The target is a thioredoxin-dependent peroxiredoxin from Chloroflexota, possibly a single domain of the full protein, and belongs to a family of enzymes that reduce peroxides. The binding site is a surface of helices, loops and strands, where a 67-residue helical minibinder docks through its first two helices and the loop between them.

Target sequence: MLKINSLAPDFTATLSSGEQFTLSENKGTNIILYFYPRAFTYGCTIETKSFGDAYEEIKSLNGIVVGISADEVGTLDQFATSCYSPFELASDSTGEIRKLYDVQRKFNLGTSRVTYVIDTNGVIQNVIHNEVLMNIHVTASVKALRELDTGTIKA

Starting binder sequence: QEIDDEEMAKYMQLFRRNLRFARESPRDRRRYLRRAEKTLQHLQDRRLSPRGRRQYDRLRRALAALQ

All structures and changes in binding described here are computed, not measured. In the starting model, the binder's first helix lies across target Tyr84 and Pro86 and reaches Tyr55, Glu56 and Lys59. Its second helix presents basic side chains to target Glu19, Asp77 and Glu88. Each mutant is made from the current lead, initially the starting design, and compared with it.

K10W is predicted to be severely damaging. Binder Lys10, in the first helix, rests against target Tyr84, whereas the tryptophan mutant yields no reliable model of the complex. The rigid indole may fit poorly where a slender, flexible chain lies along the ring, or the lost charge may matter. The edit is dropped.

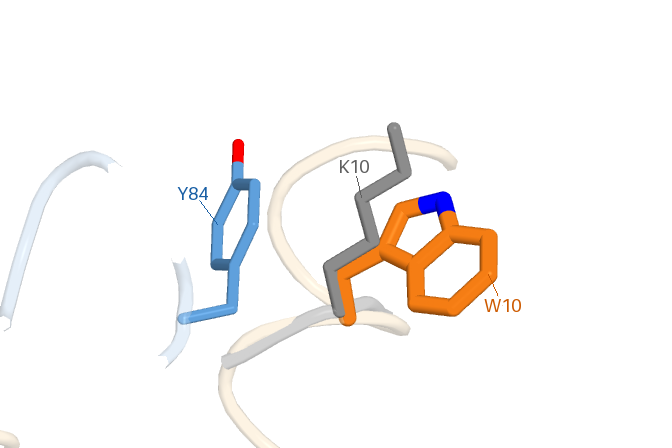
K10W near target Tyr84, with the mutant laid onto the earlier pose and the old side chain in gray, the new one in orange and the target in blue. These views use one predicted model apiece and draw its polar contacts as dashes; the text goes by what most predictions agree on, which may be fewer bonds.

N18I is predicted to strengthen binding. In the first helix, binder Asn18 hydrogen-bonds to the backbone of target Pro86, and isoleucine replaces that bond with packing against the same residue. A nonpolar neighbor plausibly suits the proline ring better than an amide that must shed water to bind. Elsewhere, binder Glu7 meets target Tyr84, and binder Arg35 trades its contacts with target Asp77 and Glu88 for packing and a backbone hydrogen bond at Ala80. This mutant becomes the current lead.

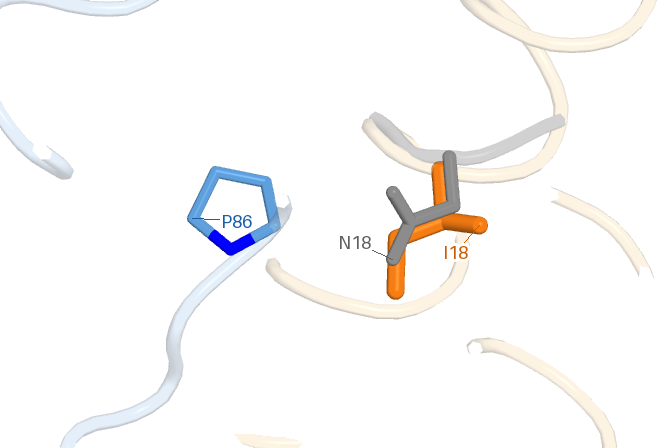
N18I beside target Pro86.

With R34A, predicted affinity rises. Binder Arg34, in the second helix, forms a salt bridge with target Glu19, and alanine keeps only the packing. The bridge may be dispensable because binder Arg30 also pairs with Glu19, and alanine favors a helix while easing the local crowding of positive charge. Binder His42 also gains a hydrogen bond to target Asp77 and packing on Asp77 and Gln78, while binder Glu7 leaves Tyr84. The edit is carried forward alongside N18I.

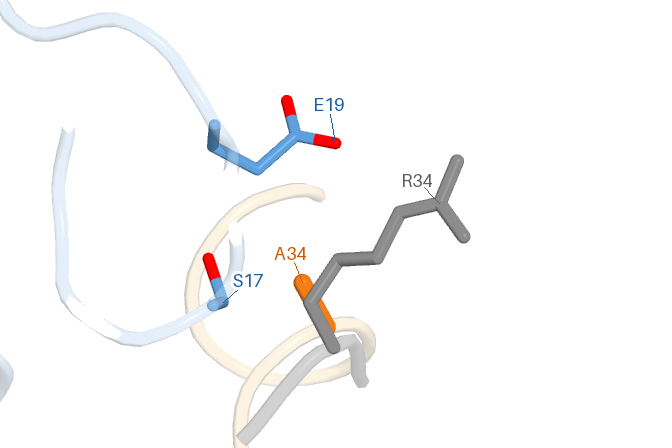
R34A with target Ser17 and Glu19.

Y11I is predicted to weaken binding. Binder Tyr11, in the first helix, spans target Thr81 and Tyr84, but isoleucine reaches only Tyr84. The shorter, branched side chain probably cannot cover the surface that the ring does, and the current lead keeps its tyrosine.

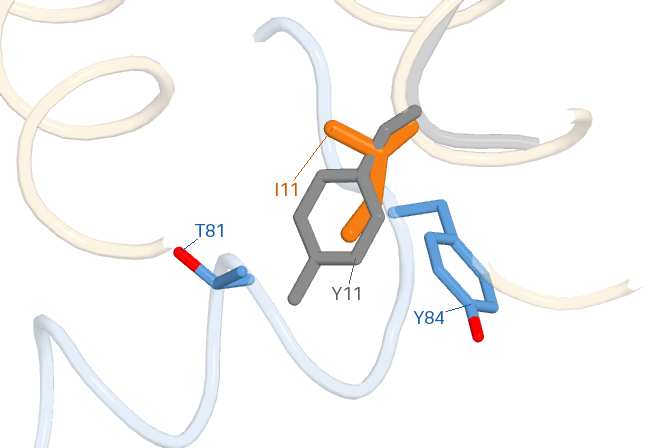
Y11I with target Thr81 and Tyr84.

Predicted affinity falls sharply with R17I. Binder Arg17 ties the first helix to the target through a hydrogen bond to the Gly52 backbone, a salt bridge with Glu56 and packing on Pro86. With isoleucine, the binder has no dependable placement. Isoleucine can supply neither polar interaction, which suggests that this position needs the reach and charged tip of arginine. The mutant is set aside.

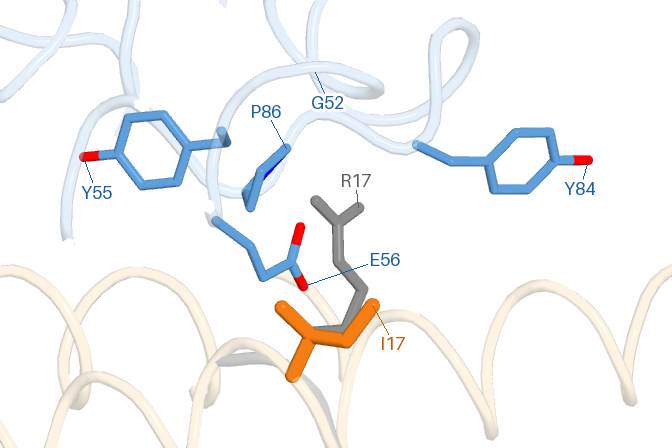
R17I laid onto the earlier pose, with target Gly52, Tyr55, Glu56, Tyr84 and Pro86.

L66A is predicted to be tolerated, with essentially no change in binding. The position lies near the end of the binder's third helix, and neither leucine nor alanine makes lasting contact with the target, which is consistent with the neutral result. The current lead is unchanged.

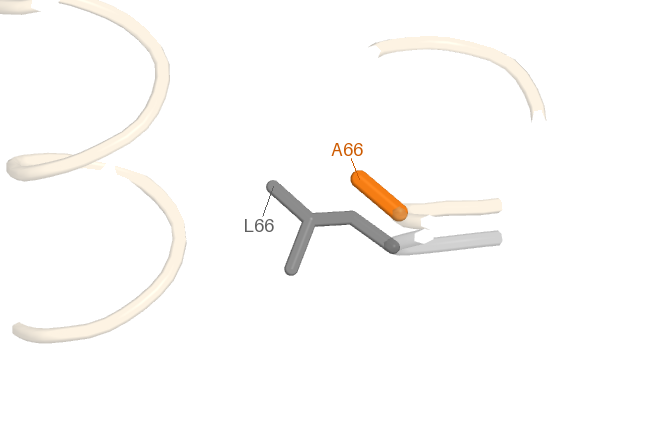
L66A, with no target residue close enough to be drawn.

Y32V is predicted to weaken binding greatly. From the second helix, binder Tyr32 both packs against and hydrogen-bonds to target Tyr55, whereas valine has no stable contact with the target. Binder His42 also loses a hydrogen bond to target Thr81. A new salt bridge from binder Asp28 to target Lys59 and the return of binder Glu7 to Tyr84 evidently do not compensate. Valine is probably too short to reach Tyr55, and Tyr32 stays.

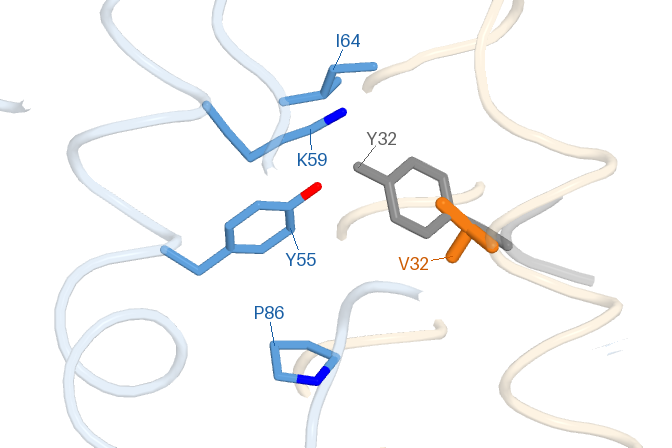
Y32V with target Tyr55, Lys59, Ile64 and Pro86.

H42R is predicted to be damaging. Binder His42, late in the second helix, hydrogen-bonds to target Asp77 and Thr81 and packs against these residues and Gln78. Arginine forms a salt bridge with Asp77 and still touches Gln78 and Thr81, but gives up the histidine's hydrogen bonds. The compact ring may fit this surface better, and a further positive charge may add little when binder Lys38 already pairs with Asp77. Histidine is retained.

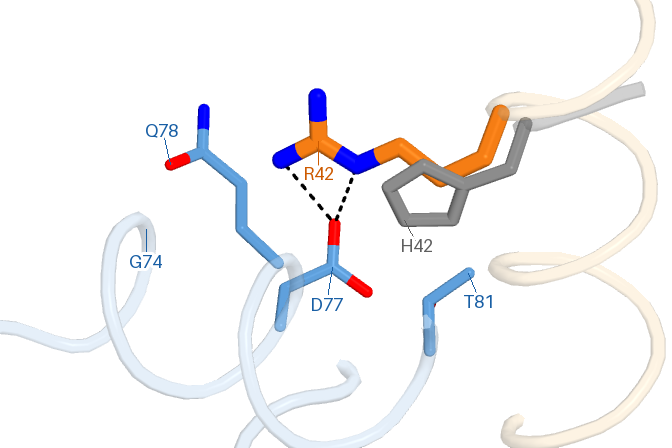
H42R with target Gly74, Asp77, Gln78 and Thr81.

The combination K10Y/R30F/R31E is predicted to be severely damaging. In the current lead, binder Lys10 lies on target Tyr84, binder Arg30 pairs with target Glu19, and binder Arg31 packs on target Leu15 and Phe21 while hydrogen-bonding to Asn26. No credible complex is obtained for the mutant. The edits strip positive charge from a binder facing several acidic residues, and K10Y resembles the earlier aromatic replacement at that position, but their effects cannot be separated. None is kept.

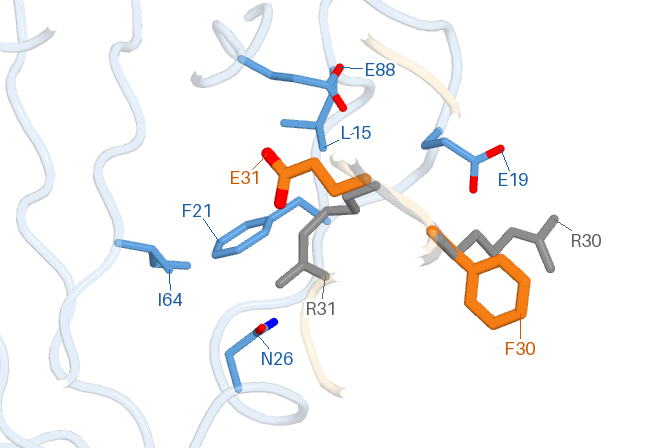
R31E and R30F laid onto the earlier pose, with target Leu15, Glu19, Phe21, Asn26, Ile64 and Glu88.

Q1S/K38R/T39V is predicted to be advantageous. In the second helix, binder Arg38 keeps the lysine's packing on target Ser17 and Asp77 and its salt bridge with Asp77. Binder positions 1, at the N terminus, and 39, in the second helix, have no persistent target contact before or after. Binder His42 loses its contacts with target Asp77 and Gln78, so the contacts do not explain the gain. The broader charged group of arginine or a steadier binder fold might contribute, but no single edit can be credited. All three pass into the current lead.

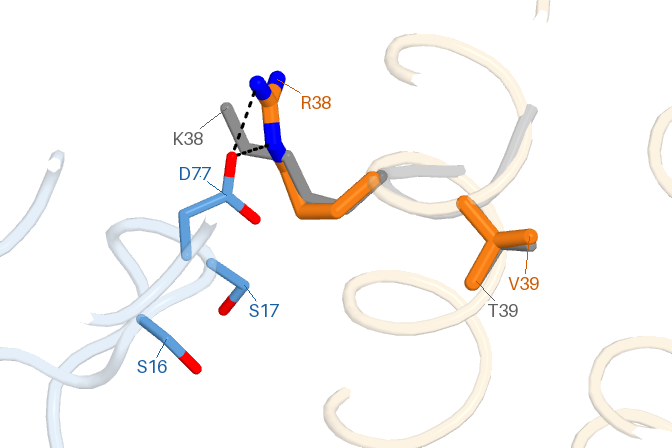
K38R and T39V with target Ser16, Ser17 and Asp77.

D28Y leaves predicted affinity about the same. Binder Asp28, in the loop between the first two helices, only grazes target Asn26 and Ile64. Tyrosine hydrogen-bonds to target Asn26 and Thr29 and packs on Thr29 and Ile64. These added contacts may be offset by the cost of fixing a large side chain on a loop, and the edit is not adopted.

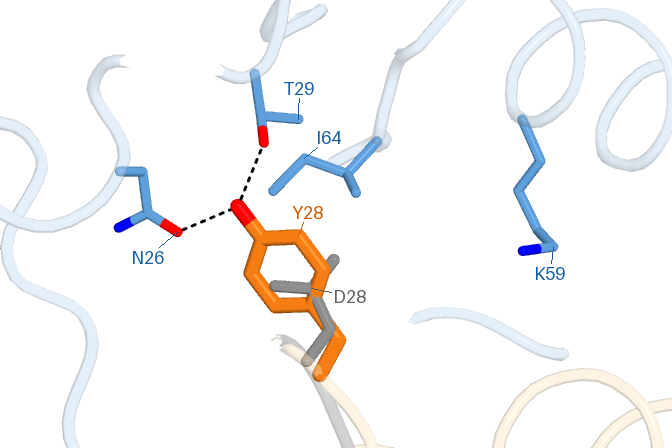
D28Y with target Asn26, Thr29, Lys59 and Ile64.

Y11F is predicted to be tolerated, without a clear gain or loss. Phenylalanine at binder position 11 packs on target Thr81 and Tyr84 just as tyrosine does. Taken with Y11I, this suggests that the ring does the work and the hydroxyl is dispensable. The current lead retains Tyr11.

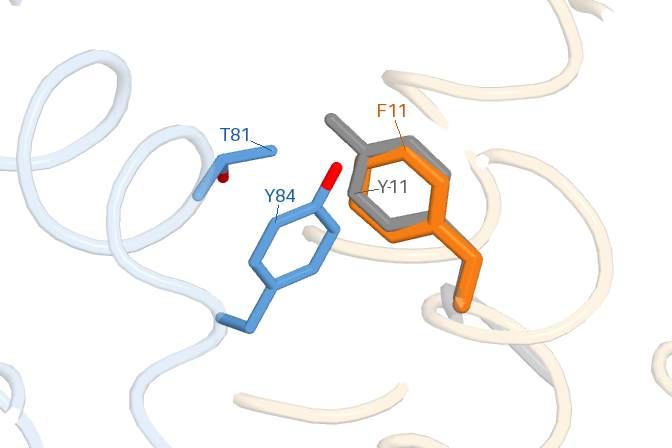
Y11F with target Thr81 and Tyr84.

R31D produces a large fall in predicted affinity. Binder Arg31 loses its packing on target Leu15 and Phe21 and its hydrogen bond to Asn26, and the aspartate puts a negative charge close to target Glu88. Packing of binder Arg30 on target Glu19 and of binder Arg35 on Glu88 also disappears, although binder His42 regains Asp77 and Gln78. Lost reach and charge repulsion probably act together, and the same problem could have affected the earlier mutant containing R31E. Arginine stays.

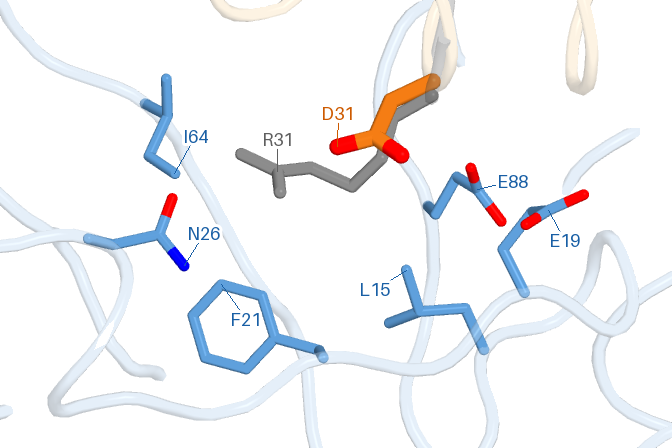
R31D with target Leu15, Glu19, Phe21, Asn26, Ile64 and Glu88.

L14I is predicted to have little effect on binding. Binder Leu14, in the first helix, sits against target Tyr84, Ser85 and Pro86, and isoleucine touches the same residues, so the patch seems to accept either shape. Binder His42 again picks up target Asp77 and Gln78, with no net benefit. The current lead stands.

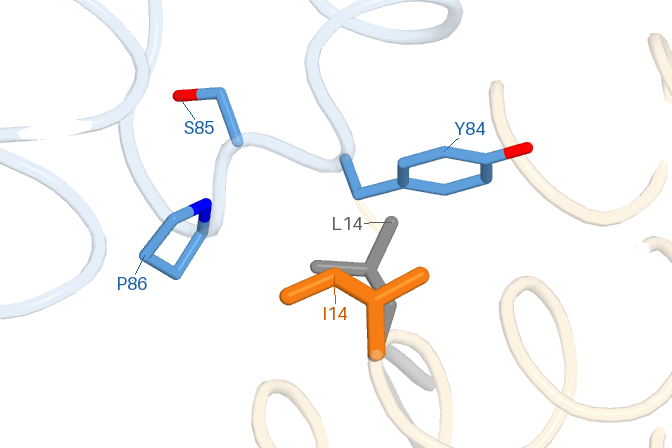
L14I with target Tyr84, Ser85 and Pro86.

L14V is also predicted to be tolerated, leaving binding roughly level. The smaller valine loses target Ser85 but keeps Tyr84 and Pro86, and binder His42 makes the same additional contacts. Nonpolar cover of the two rings appears to matter more than exact side-chain size. Leucine remains in the current lead.

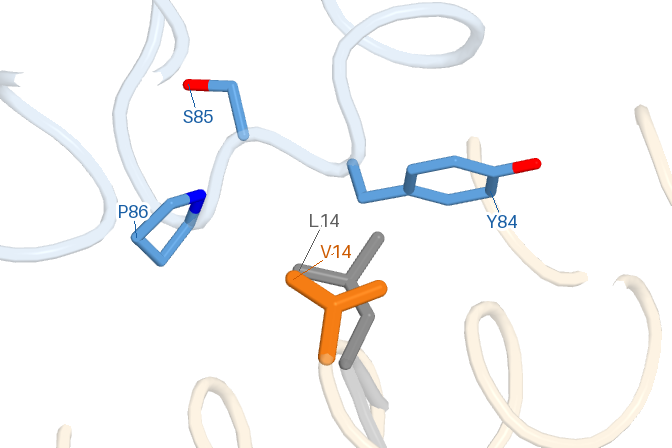
L14V with target Tyr84, Ser85 and Pro86.

R20M/R31H/R38D is predicted to weaken binding drastically. The edits remove the binder arginines that pair with target Glu56 (Arg20, first helix), pair with target Asp77 (Arg38), and contact target Leu15, Phe21 and Asn26 (Arg31). The mutant cannot be placed on the target with confidence. An aspartate at binder position 38 would be expected to repel Asp77, but any of the edits could contribute. All are discarded.

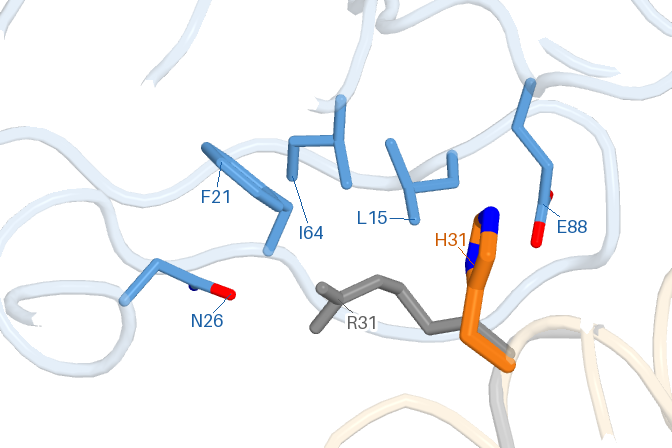
R31H laid onto the earlier pose, with target Leu15, Phe21, Asn26, Ile64 and Glu88.

Predicted affinity falls with F21W. Binder Phe21, in the first helix, nests among target Tyr55, Glu56, Lys59 and Pro86, and tryptophan touches the same set. The contacts alone do not account for the loss, though the larger ring may fit the space less comfortably. Phenylalanine is kept.

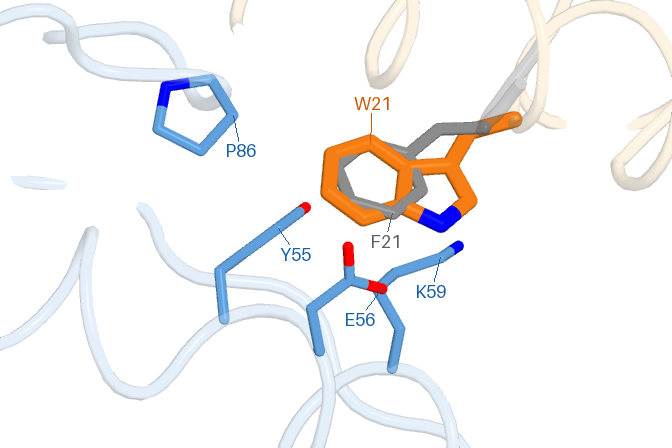
F21W with target Tyr55, Glu56, Lys59 and Pro86.

L14E is predicted to be highly damaging. Where binder Leu14 packs against target Tyr84, Ser85 and Pro86, glutamate leaves the complex without a well-defined arrangement. Since isoleucine and valine are accepted here, the likely cause is the cost of burying a carboxylate against a largely nonpolar patch. The edit is not carried forward.

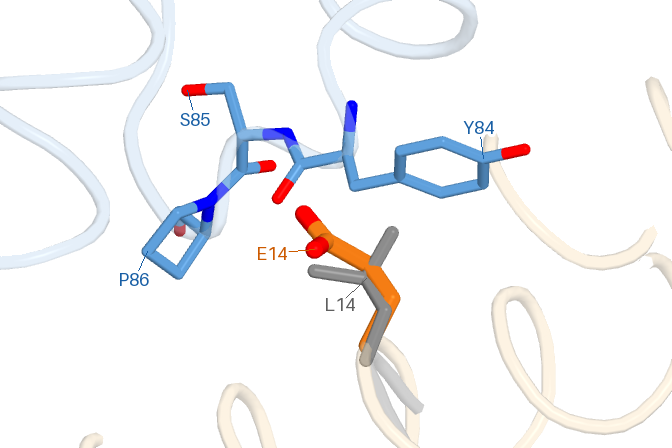
L14E laid onto the earlier pose, with target Tyr84, Ser85 and Pro86.

The best design overall is Q1S/N18I/R34A/K38R/T39V. Its interface is modelled with confidence, and it is predicted to bind far more strongly than the starting design.

Final binder sequence: SEIDDEEMAKYMQLFRRILRFARESPRDRRRYLARAERVLQHLQDRRLSPRGRRQYDRLRRALAALQ

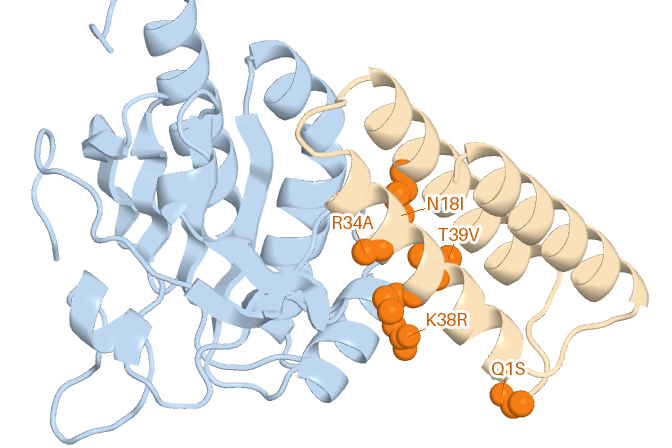
The final complex, with the target in pale blue, the binder in pale orange and the side chains that differ from the start as orange spheres.

For this target, the predictions favor a nonpolar center bordered by long, basic side chains. The target's Thr81, Tyr84 and Pro86 are best covered by an aromatic ring at binder position 11 and aliphatic residues at 14 (leucine, isoleucine or valine) and 18 (isoleucine). Around target Tyr55, phenylalanine is preferred to tryptophan at binder position 21, and tyrosine to valine at 32. On the polar border, the clearest preferences are for binder Arg17, facing target Gly52 and Glu56, and binder Arg31, facing target Leu15, Phe21 and Asn26. The favored design also keeps binder Arg20, Arg30 and Arg38 opposite target Glu56, Glu19 and Asp77, although these were edited only in combination.

Additional charge pairs or contacts do not necessarily raise predicted affinity: alanine is favored over arginine at binder position 34, histidine over arginine at 42, and tyrosine brings no gain at 28. The predictions argue most strongly against acidic residues at binder positions 14 and 31, short nonpolar replacements for Arg17 or Tyr32, and tryptophan in place of Lys10.